The target was an IPT/TIG domain-containing protein from Deinococcus; the sequence used may represent just one of its domains.

Target sequence: MLLALGCALGLASCAPTITPTAPPAPVIDSGGADLRLDMQSGAQVISFKAGAQAALATTLTLTGNGLAVNDKSCTAQGQQIVCTLPTISATKTYVLPSRGVSKVTASYSRADGKTYTLTAP

Starting nanobody (VHH) sequence: QVQLVESGGGLVQPGGSLRLSCAASRSLSEFLLLGWYRQAPGKERESVASHFDNGDTEYADSVKGRFTISRDNAKNTVYLQMNSLKPEDTAVYYCTTLRRGSIPFSWGQGTQVTVSS

Folding the sequences together gives this model.
């Protein structure tokens, strides 16, 4: 397959065809980030902490009953709330006070070109 | 859609320097990430240098202190200054971007860097 296409030069000793490496497939792991759904001072708080690498294109999807969030990054989408976070520097935490959340899922990318997911609790 | 064109690769002696350029078809302000990857023969692709929209940069440990990523917003171009080059820096170097609100990453066609005596 690739060798047949790679011999376009017609030489007896064809130069190896360099097949472009496909982008890495998405992985299902935390990528070093930490996602928590906790209580602080009697209020529900979601916290997303980037690992040793910055978190890019981070989306939080909030599921629950009676959902409320007072944050400009968040928009109601049907029965869920979806929040698109700014770039989060390595080791830094984004804090999202909330109400009614029973499950939060985060999806984000790192500079390695891979997408990572995690869920809390 | 984003078009990325790399240039500046070539053959250089150990200890030498090269500057790679990547011209983007869109304003650099549209990207969350401007970065450089490399892939050596028989090895996995690795991130080399990244410049984020918040101003932060990240470098692979193997290139820290030798490589510098920079950008010229007026020319829609990102650069990789490579100093003190070593034979293990030999690879195809790819420009990569992540556009705001977009997945997956966009990639250029690559430019070959060869460090050899």
């Amino acid at each position: 397959m690739l060798l047949a296409l790679g011999c376009a030069l017609g030489l007896a000793s064809c130069a190896p065809t360099i097949t472009p490496t496909a982008p890495p497939a998405p992985v299902i792991d935390s990528g070093g980030a930490d996602l928590r759904l906790d209580m602080q001072s009697g209020a529900q708080v979601i916290s997303f902490k980037a690992g040793a690498q910055a978190a890019l294109a981070t989306t939080l999807t909030l599921t629950g009953n009676g959902l409320a969030v007072n944050d400009k990054s968040c928009t109601a989408q049907g029965q869920q709330i979806v929040c698109t976070l700014p770039t989060i520097s390595a080791t830094k935490t984004y804090v999202l006070p909330s109400r009614g959340v029973s499950k939060v899922t985060a999806s984000y990318s790192r500079a390695d070109g891979k997408t990572y997911t995690l869920t809390a609790p | 859609q984003v078009q990325l064109v790399e240039s500046g690769g070539g053959l250089v002696q150990p200890g030498g320097s090269l500057r790679l350029s990547c011209a983007a078809s869109r304003s650099l302000s549209e990207f969350l990430l401007l970065g450089w990857y490399r892939q050596a023969p028989g090895k996995e692709r690795e991130s080399v240098a990244s410049h984020f929209d918040n101003g932060d940069t990240e470098y692979a440990d193997s290139v820290k202190g030798r490589f510098t990523i920079s950008r010229d917003n007026a020319k829609n171009t990102v650069y990789l200054q490579m100093n003190s080059l070593k034979p293990e820096d030999t690879a195809v170097y790819y420009c990569t971007t992540l556009r705001r609100g977009s997945i997956p990453f966009s990639w250029g066609q690559g430019t070959q860097v060869t460090v050899s005596s």

The target site comprised loop residues, including Gln53, Ala54, Leu56, Ala57, Thr87, Ser89, Ala111 and Asp112, and neighboring strand residues such as Ser109 and Gly113. Numbering is sequential along each chain and follows no antibody scheme. All structures and outcomes were computed, and binding was never measured. Each variant carried nanobody mutations and was compared with the parent, the best design up to that point.

## Variant 1

The mutations p.Phe52Arg/p.Asp56Asn altered CDR2, where Phe52 lay against target Ala54, Leu56 and Ala111, and Asp56 hydrogen-bonded to target Ser89. Predicted affinity fell sharply. No reliable binding mode emerged. A charge on a nonpolar patch or a weaker hydrogen-bond acceptor could have been responsible.

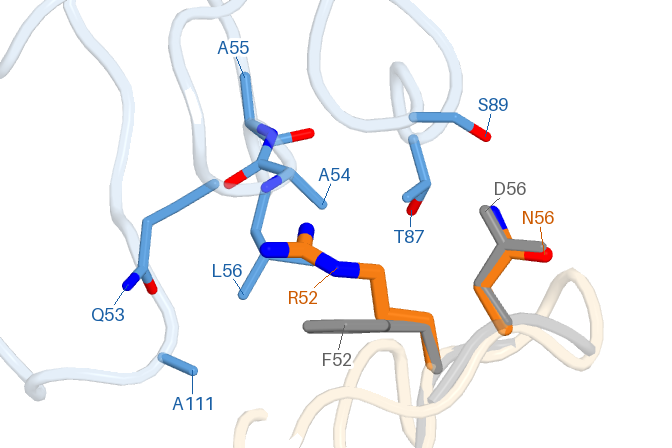
The p.Phe52Arg/p.Asp56Asn variant laid onto the parent's pose near target Ala54, Leu56, Ser89 and Ala111, with old side chains gray, new ones orange and target residues blue. These views use one predicted model apiece and draw its polar contacts as dashes; the text counts only contacts that most of the models share.

## Variant 2

In p.Phe52Leu/p.Asn54Ser/p.Leu98Ala, three side chains were shortened. Besides Phe52, these were Asn54, which touched target Thr87 and hydrogen-bonded to Ser89, and CDR3 Leu98, which rested on target Leu56. The combination was predicted to destabilize the complex severely. The nanobody could not be placed with certainty; lost reach or nonpolar surface may have contributed.

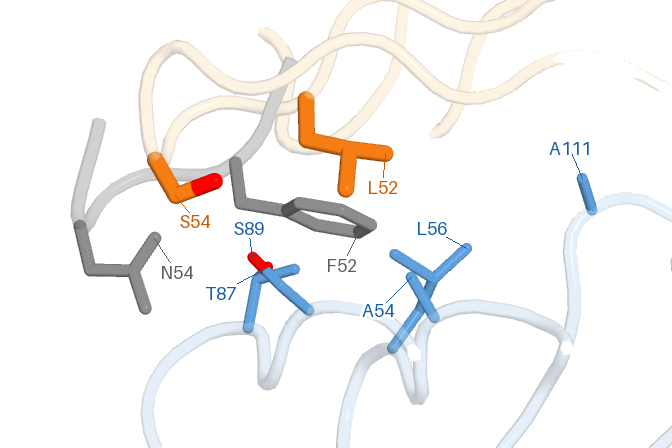
Close-up of p.Phe52Leu/p.Asn54Ser with target Ala54, Leu56, Thr87 and Ser89.

## Variant 3

The mutations p.Asp53Ser/p.Asp56His/p.Glu58Ile replaced three CDR2 carboxylates. Asp53 had hydrogen-bonded to target Thr87, Asp56 to target Ser89, and Glu58 to the backbone of target Ala54 while leaning on Gln53. A large fall in predicted affinity followed. The pose was unresolved, plausibly because several polar anchors were altered at once.

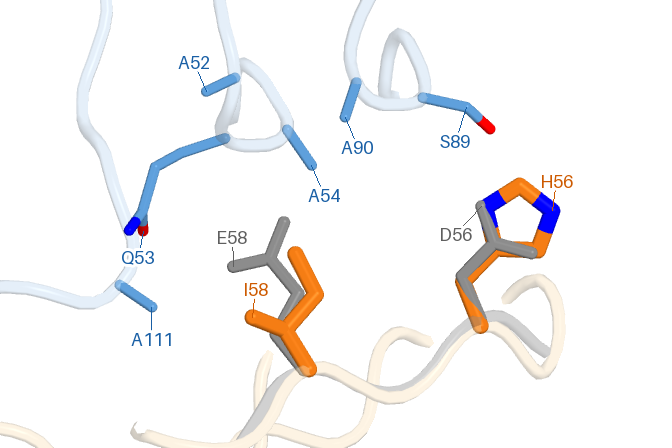
The p.Asp56His/p.Glu58Ile mutations laid onto the parent's pose near target Gln53, Ala54 and Ser89.

## Variant 4

Alone, p.Phe52Leu replaced the ring that contacted target Ala54, Leu56 and Ala111. Predicted affinity rose, and this variant became the parent. Leu52 retained only the contact with target Leu56, so a compact aliphatic group perhaps fitted better than a ring despite touching less. By inference, variant 2 had suffered from its changes at nanobody positions 54 or 98.

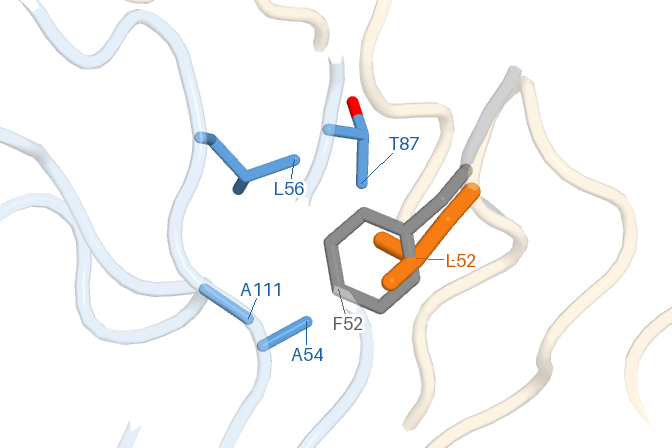
Close-up of p.Phe52Leu with target Ala54, Leu56, Thr87 and Ala111.

## Variant 5

The pair p.Leu52Phe/p.Asp53Ser restored the ring in place of Leu52, which touched target Leu56, and shortened Asp53, the partner of target Thr87. It was predicted to destabilize the complex strongly, and no dependable pose was found. This sequence differed from the starting design only by Ser53, suggesting that serine lacked the reach or charge to replace that aspartate.

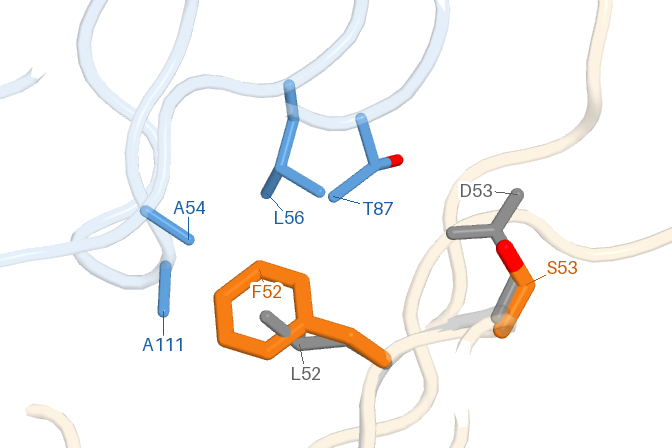
The p.Leu52Phe/p.Asp53Ser variant laid onto the parent's pose near target Ala54, Leu56 and Thr87.

## Variant 6

With p.Asn54Pro/p.Glu58Lys, the nanobody exchanged the amide facing target Thr87 and Ser89 and the carboxylate facing target Gln53 and Ala54. Predicted affinity dropped steeply. The binding geometry was uncertain. Proline has no polar side chain and restricts the backbone, while lysine cannot accept a hydrogen bond as glutamate does; either could have mattered.

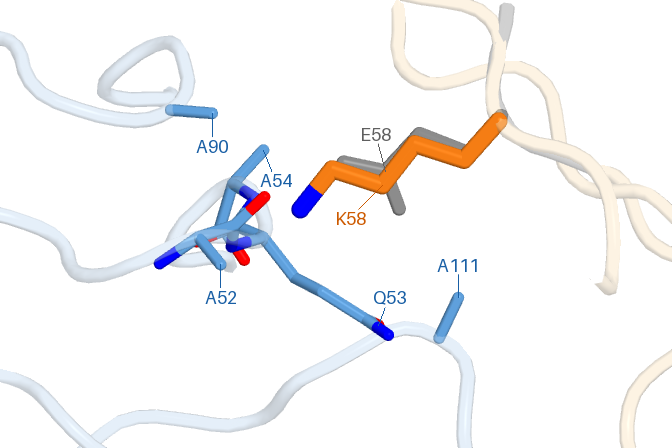
The p.Glu58Lys mutation laid onto the parent's pose near target Gln53 and Ala54.

## Variant 7

The mutations p.Leu52Phe/p.Glu58Pro/p.Phe105Arg affected Leu52 on target Leu56, Glu58 beside target Gln53 and Ala54, and CDR3 Phe105 on target Gly113. Marked destabilization of the complex was predicted, with no credible pose. Since the starting design had accommodated Phe52, the proline or the charged replacement for Phe105 was the likelier cause.

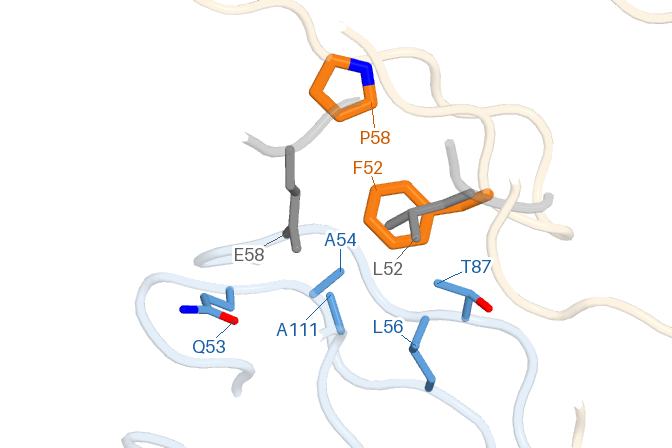
Close-up of p.Leu52Phe/p.Glu58Pro with target Gln53, Ala54 and Leu56.

## Variant 8

In p.Ser50Tyr/p.Pro104Val, CDR2 Ser50 had only grazed target Ala111, and CDR3 Pro104 had no persistent target contact. The pair was predicted to stabilize the complex and was carried forward. Tyr50 settled against target Ala111, while Val104 remained unengaged. Nanobody framework Tyr37 lost its hydrogen bonds to the backbone of target Asp112 and Gly113, and nanobody Glu58 drew away from target Gln53. Added nonpolar contact or an altered CDR3 shape may have outweighed these losses, but the mutations were not tested separately.

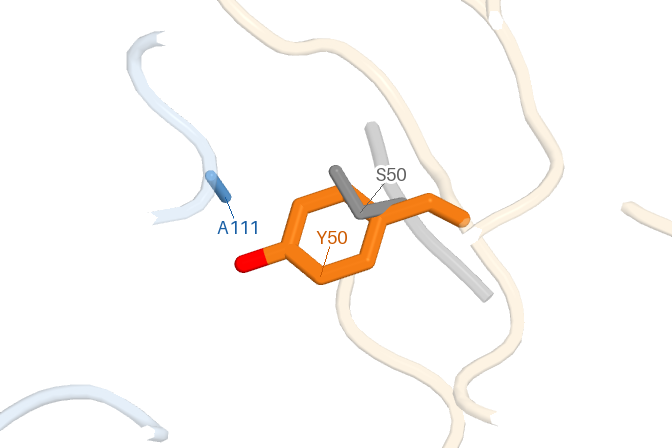
Close-up of p.Ser50Tyr with target Ala111.

## Variant 9

The single mutation p.Asp56Tyr replaced the carboxylate that hydrogen-bonded to target Ser89. Predicted affinity fell substantially. Tyr56 made no lasting contact with the target, which suggested that this position needed a short acceptor matched to the serine hydroxyl.

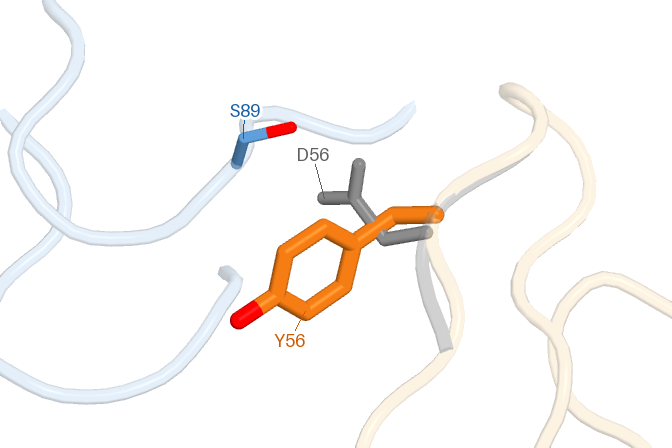
Close-up of p.Asp56Tyr with target Ser89.

## Variant 10

The mutations p.Leu32Ile/p.Asn54Glu/p.Ile103Tyr involved all three CDRs. Leu32 lay on target Ala57, Asn54 engaged target Thr87 and Ser89, and Ile103 brushed target Ala57, Ser109 and Thr115. Together they were predicted to destabilize the complex greatly. Without a trustworthy pose, the effects of altered branching, added charge and added bulk could not be distinguished.

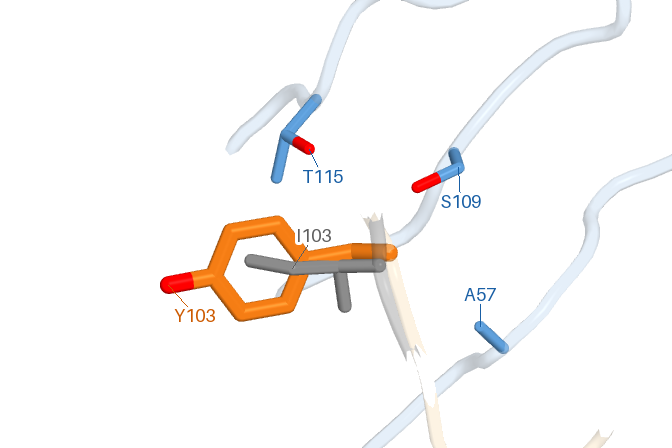
The p.Ile103Tyr mutation laid onto the parent's pose near target Ala57, Ser109 and Thr115.

## Variant 11

The pair p.Asn54Tyr/p.Ser102Thr changed Asn54, the hydrogen-bond partner of target Ser89, and CDR3 Ser102, which skimmed target Ala57. Predicted affinity fell, though less than in the other declines so far. The nanobody shifted, with Tyr54 against target Ala54, Thr87 and Ser89, and Ile103 against target Ala57, Ser107 and Tyr108. Thr102 remained peripheral. Nanobody positions 54 and 56 both lost their hydrogen bonds to target Ser89, and the extra packing apparently did not compensate.

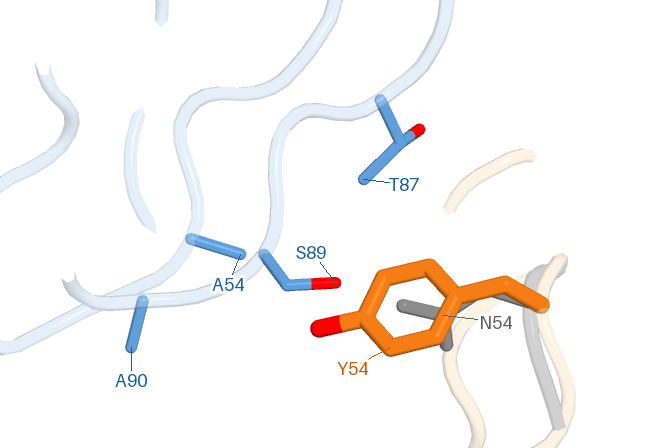
The p.Asn54Tyr site with target Ala54, Thr87 and Ser89, showing the parent laid onto the new pose.

## Variant 12

The mutation p.Ser102Gly removed a side chain that made only glancing contact with target Ala57. The predicted result was a large loss of affinity, with no well-defined binding mode. So slight a contact did not explain this; glycine may have made CDR3 too flexible.

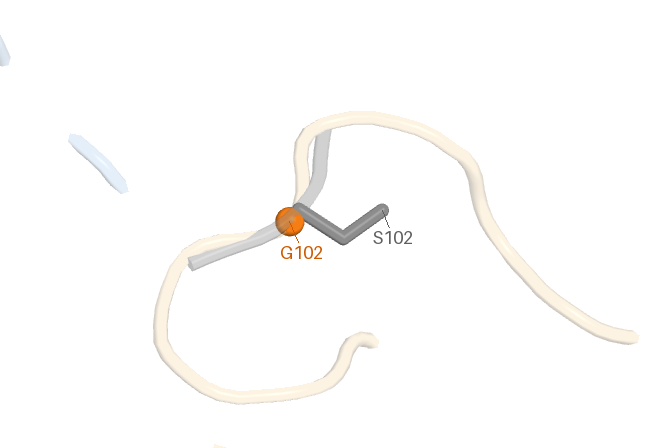
Close-up of p.Ser102Gly, with no target residue near enough to be drawn.

## Variant 13

The CDR3 mutations p.Ser102Arg/p.Ile103Thr/p.Phe105Met replaced two residues lightly touching target Ala57 and the ring lying on target Gly113. They were predicted to destabilize the complex considerably. In a shifted pose, Arg102 found no stable partner, Thr103 grazed target Ser109 and Thr115, and Met105 met target Ala111 and Gly113. Nanobody Glu58 gained a hydrogen bond to the backbone of target Ala90, and Leu52 left target Leu56 for Ala54 and Ser89. Loss of that leucine pairing may have been costly.

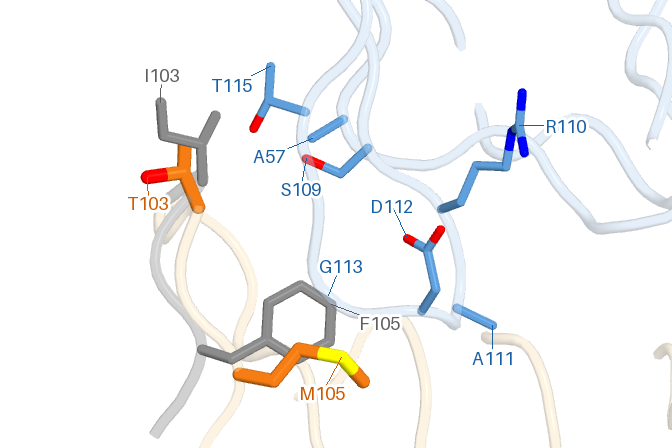
Close-up of p.Ile103Thr/p.Phe105Met with target Ala57, Ser109, Ala111, Gly113 and Thr115.

## Variant 14

In p.Leu32Arg/p.Asp53Arg/p.Leu98Ile, the replaced leucines had rested on target Ala57 and Leu56, respectively, and Asp53 had hydrogen-bonded to target Thr87. Predicted affinity was far below the parent's. No convincing pose was obtained. Arginine was probably ill suited to a nonpolar contact or to an acceptor's role, although no mutation was isolated.

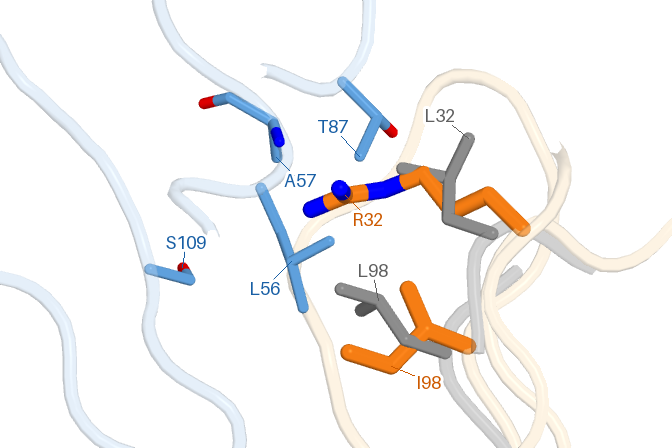
The p.Leu32Arg/p.Leu98Ile mutations laid onto the parent's pose near target Leu56 and Ala57.

## Variant 15

The mutations p.Leu33Ala/p.Tyr50Ser/p.Ile103Arg changed CDR1 Leu33, which touched target Leu56 and Ala111; Tyr50, which lay on target Ala111; and Ile103, at the interface's edge near target Ala57. Predicted affinity rose, making this the new parent.

The pose shifted. Arg103 lay along target Ala57 and hydrogen-bonded to its backbone and to target Thr59. Ala33 kept contact with target Ala111, which Ser50 only brushed and nanobody Tyr37 released. Nanobody Leu32 reached target Leu56, and Glu58 regained target Gln53 and the Ala54 backbone. The long arginine donor may have supplied a new anchor while the smaller residues allowed the nanobody to resettle, but their contributions were not separated.

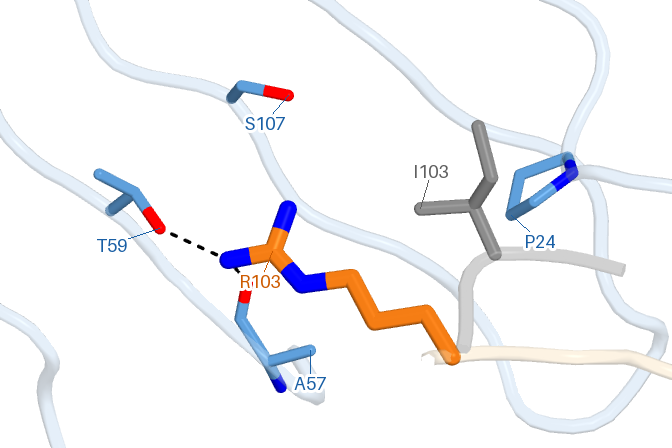
The p.Ile103Arg site with target Ala57, Thr59 and Ser107, showing the parent laid onto the new pose.

## Variant 16

The pair p.Asp53Tyr/p.Ser106Arg replaced the partner of target Thr87 and a CDR3 serine without sustained target contact. The complex was predicted to be much less stable, and its geometry could not be established. Loss of the Asp53 hydrogen bond was a plausible cause, consistent with every other replacement there, although an effect of Arg106 could not be excluded.

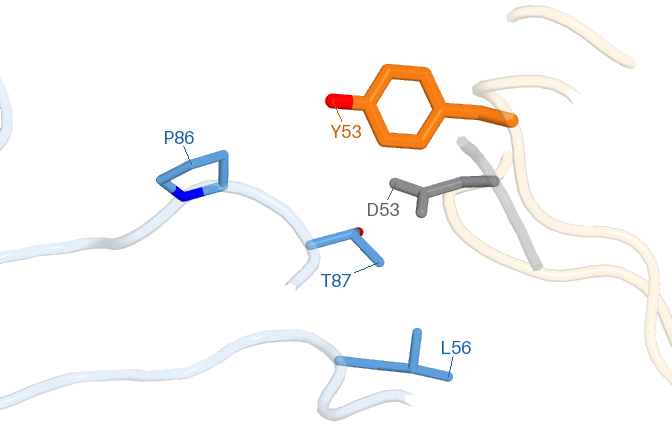
Close-up of p.Asp53Tyr with target Leu56, Pro86 and Thr87.

## Final design and preferences of the site

Variant 15 was the best overall, with a confidently modelled interface and a predicted affinity far above that of the starting design. Its net mutations were p.Leu33Ala/p.Phe52Leu/p.Ile103Arg/p.Pro104Val, position 50 having returned to serine.

Final sequence: QVQLVESGGGLVQPGGSLRLSCAASRSLSEFLALGWYRQAPGKERESVASHLDNGDTEYADSVKGRFTISRDNAKNTVYLQMNSLKPEDTAVYYCTTLRRGSRVFSWGQGTQVTVSS

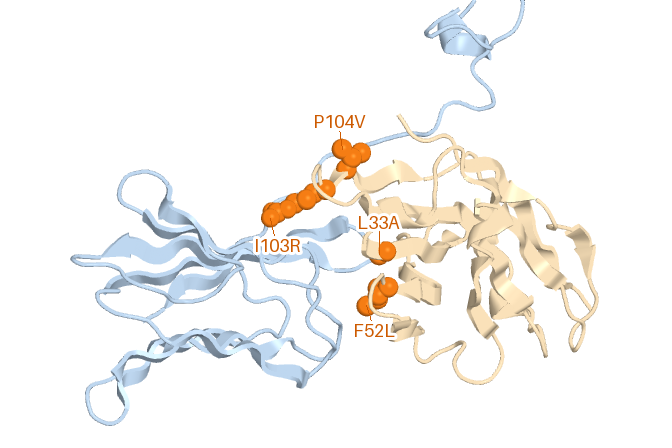
The whole final complex, with the target pale blue, the nanobody pale orange and side chains that differ from the start as orange spheres.

The predictions favored aliphatic contacts alongside a polar CDR2. Nanobody Leu32, Leu52 and Leu98 gathered on target Leu56, with leucine preferred to phenylalanine at position 52. Nanobody Ala33 touched target Ala111, and Phe105 covered target Asp112 and Gly113. The polar contacts called for short hydrogen-bonding side chains, Asp53 for target Thr87 and Asn54 and Asp56 for target Ser89, with the longer Glu58 reaching the target Ala54 backbone. A long donor at nanobody position 103 engaged target Ala57 and Thr59, though it was tested only alongside smaller residues at positions 33 and 50.

The predictions argued against replacing these CDR2 polar residues, most directly Asp53 and Asp56, and against glycine at position 102. Variants with arginine at nonpolar positions 32, 52 or 105 also fared poorly, but each carried other mutations.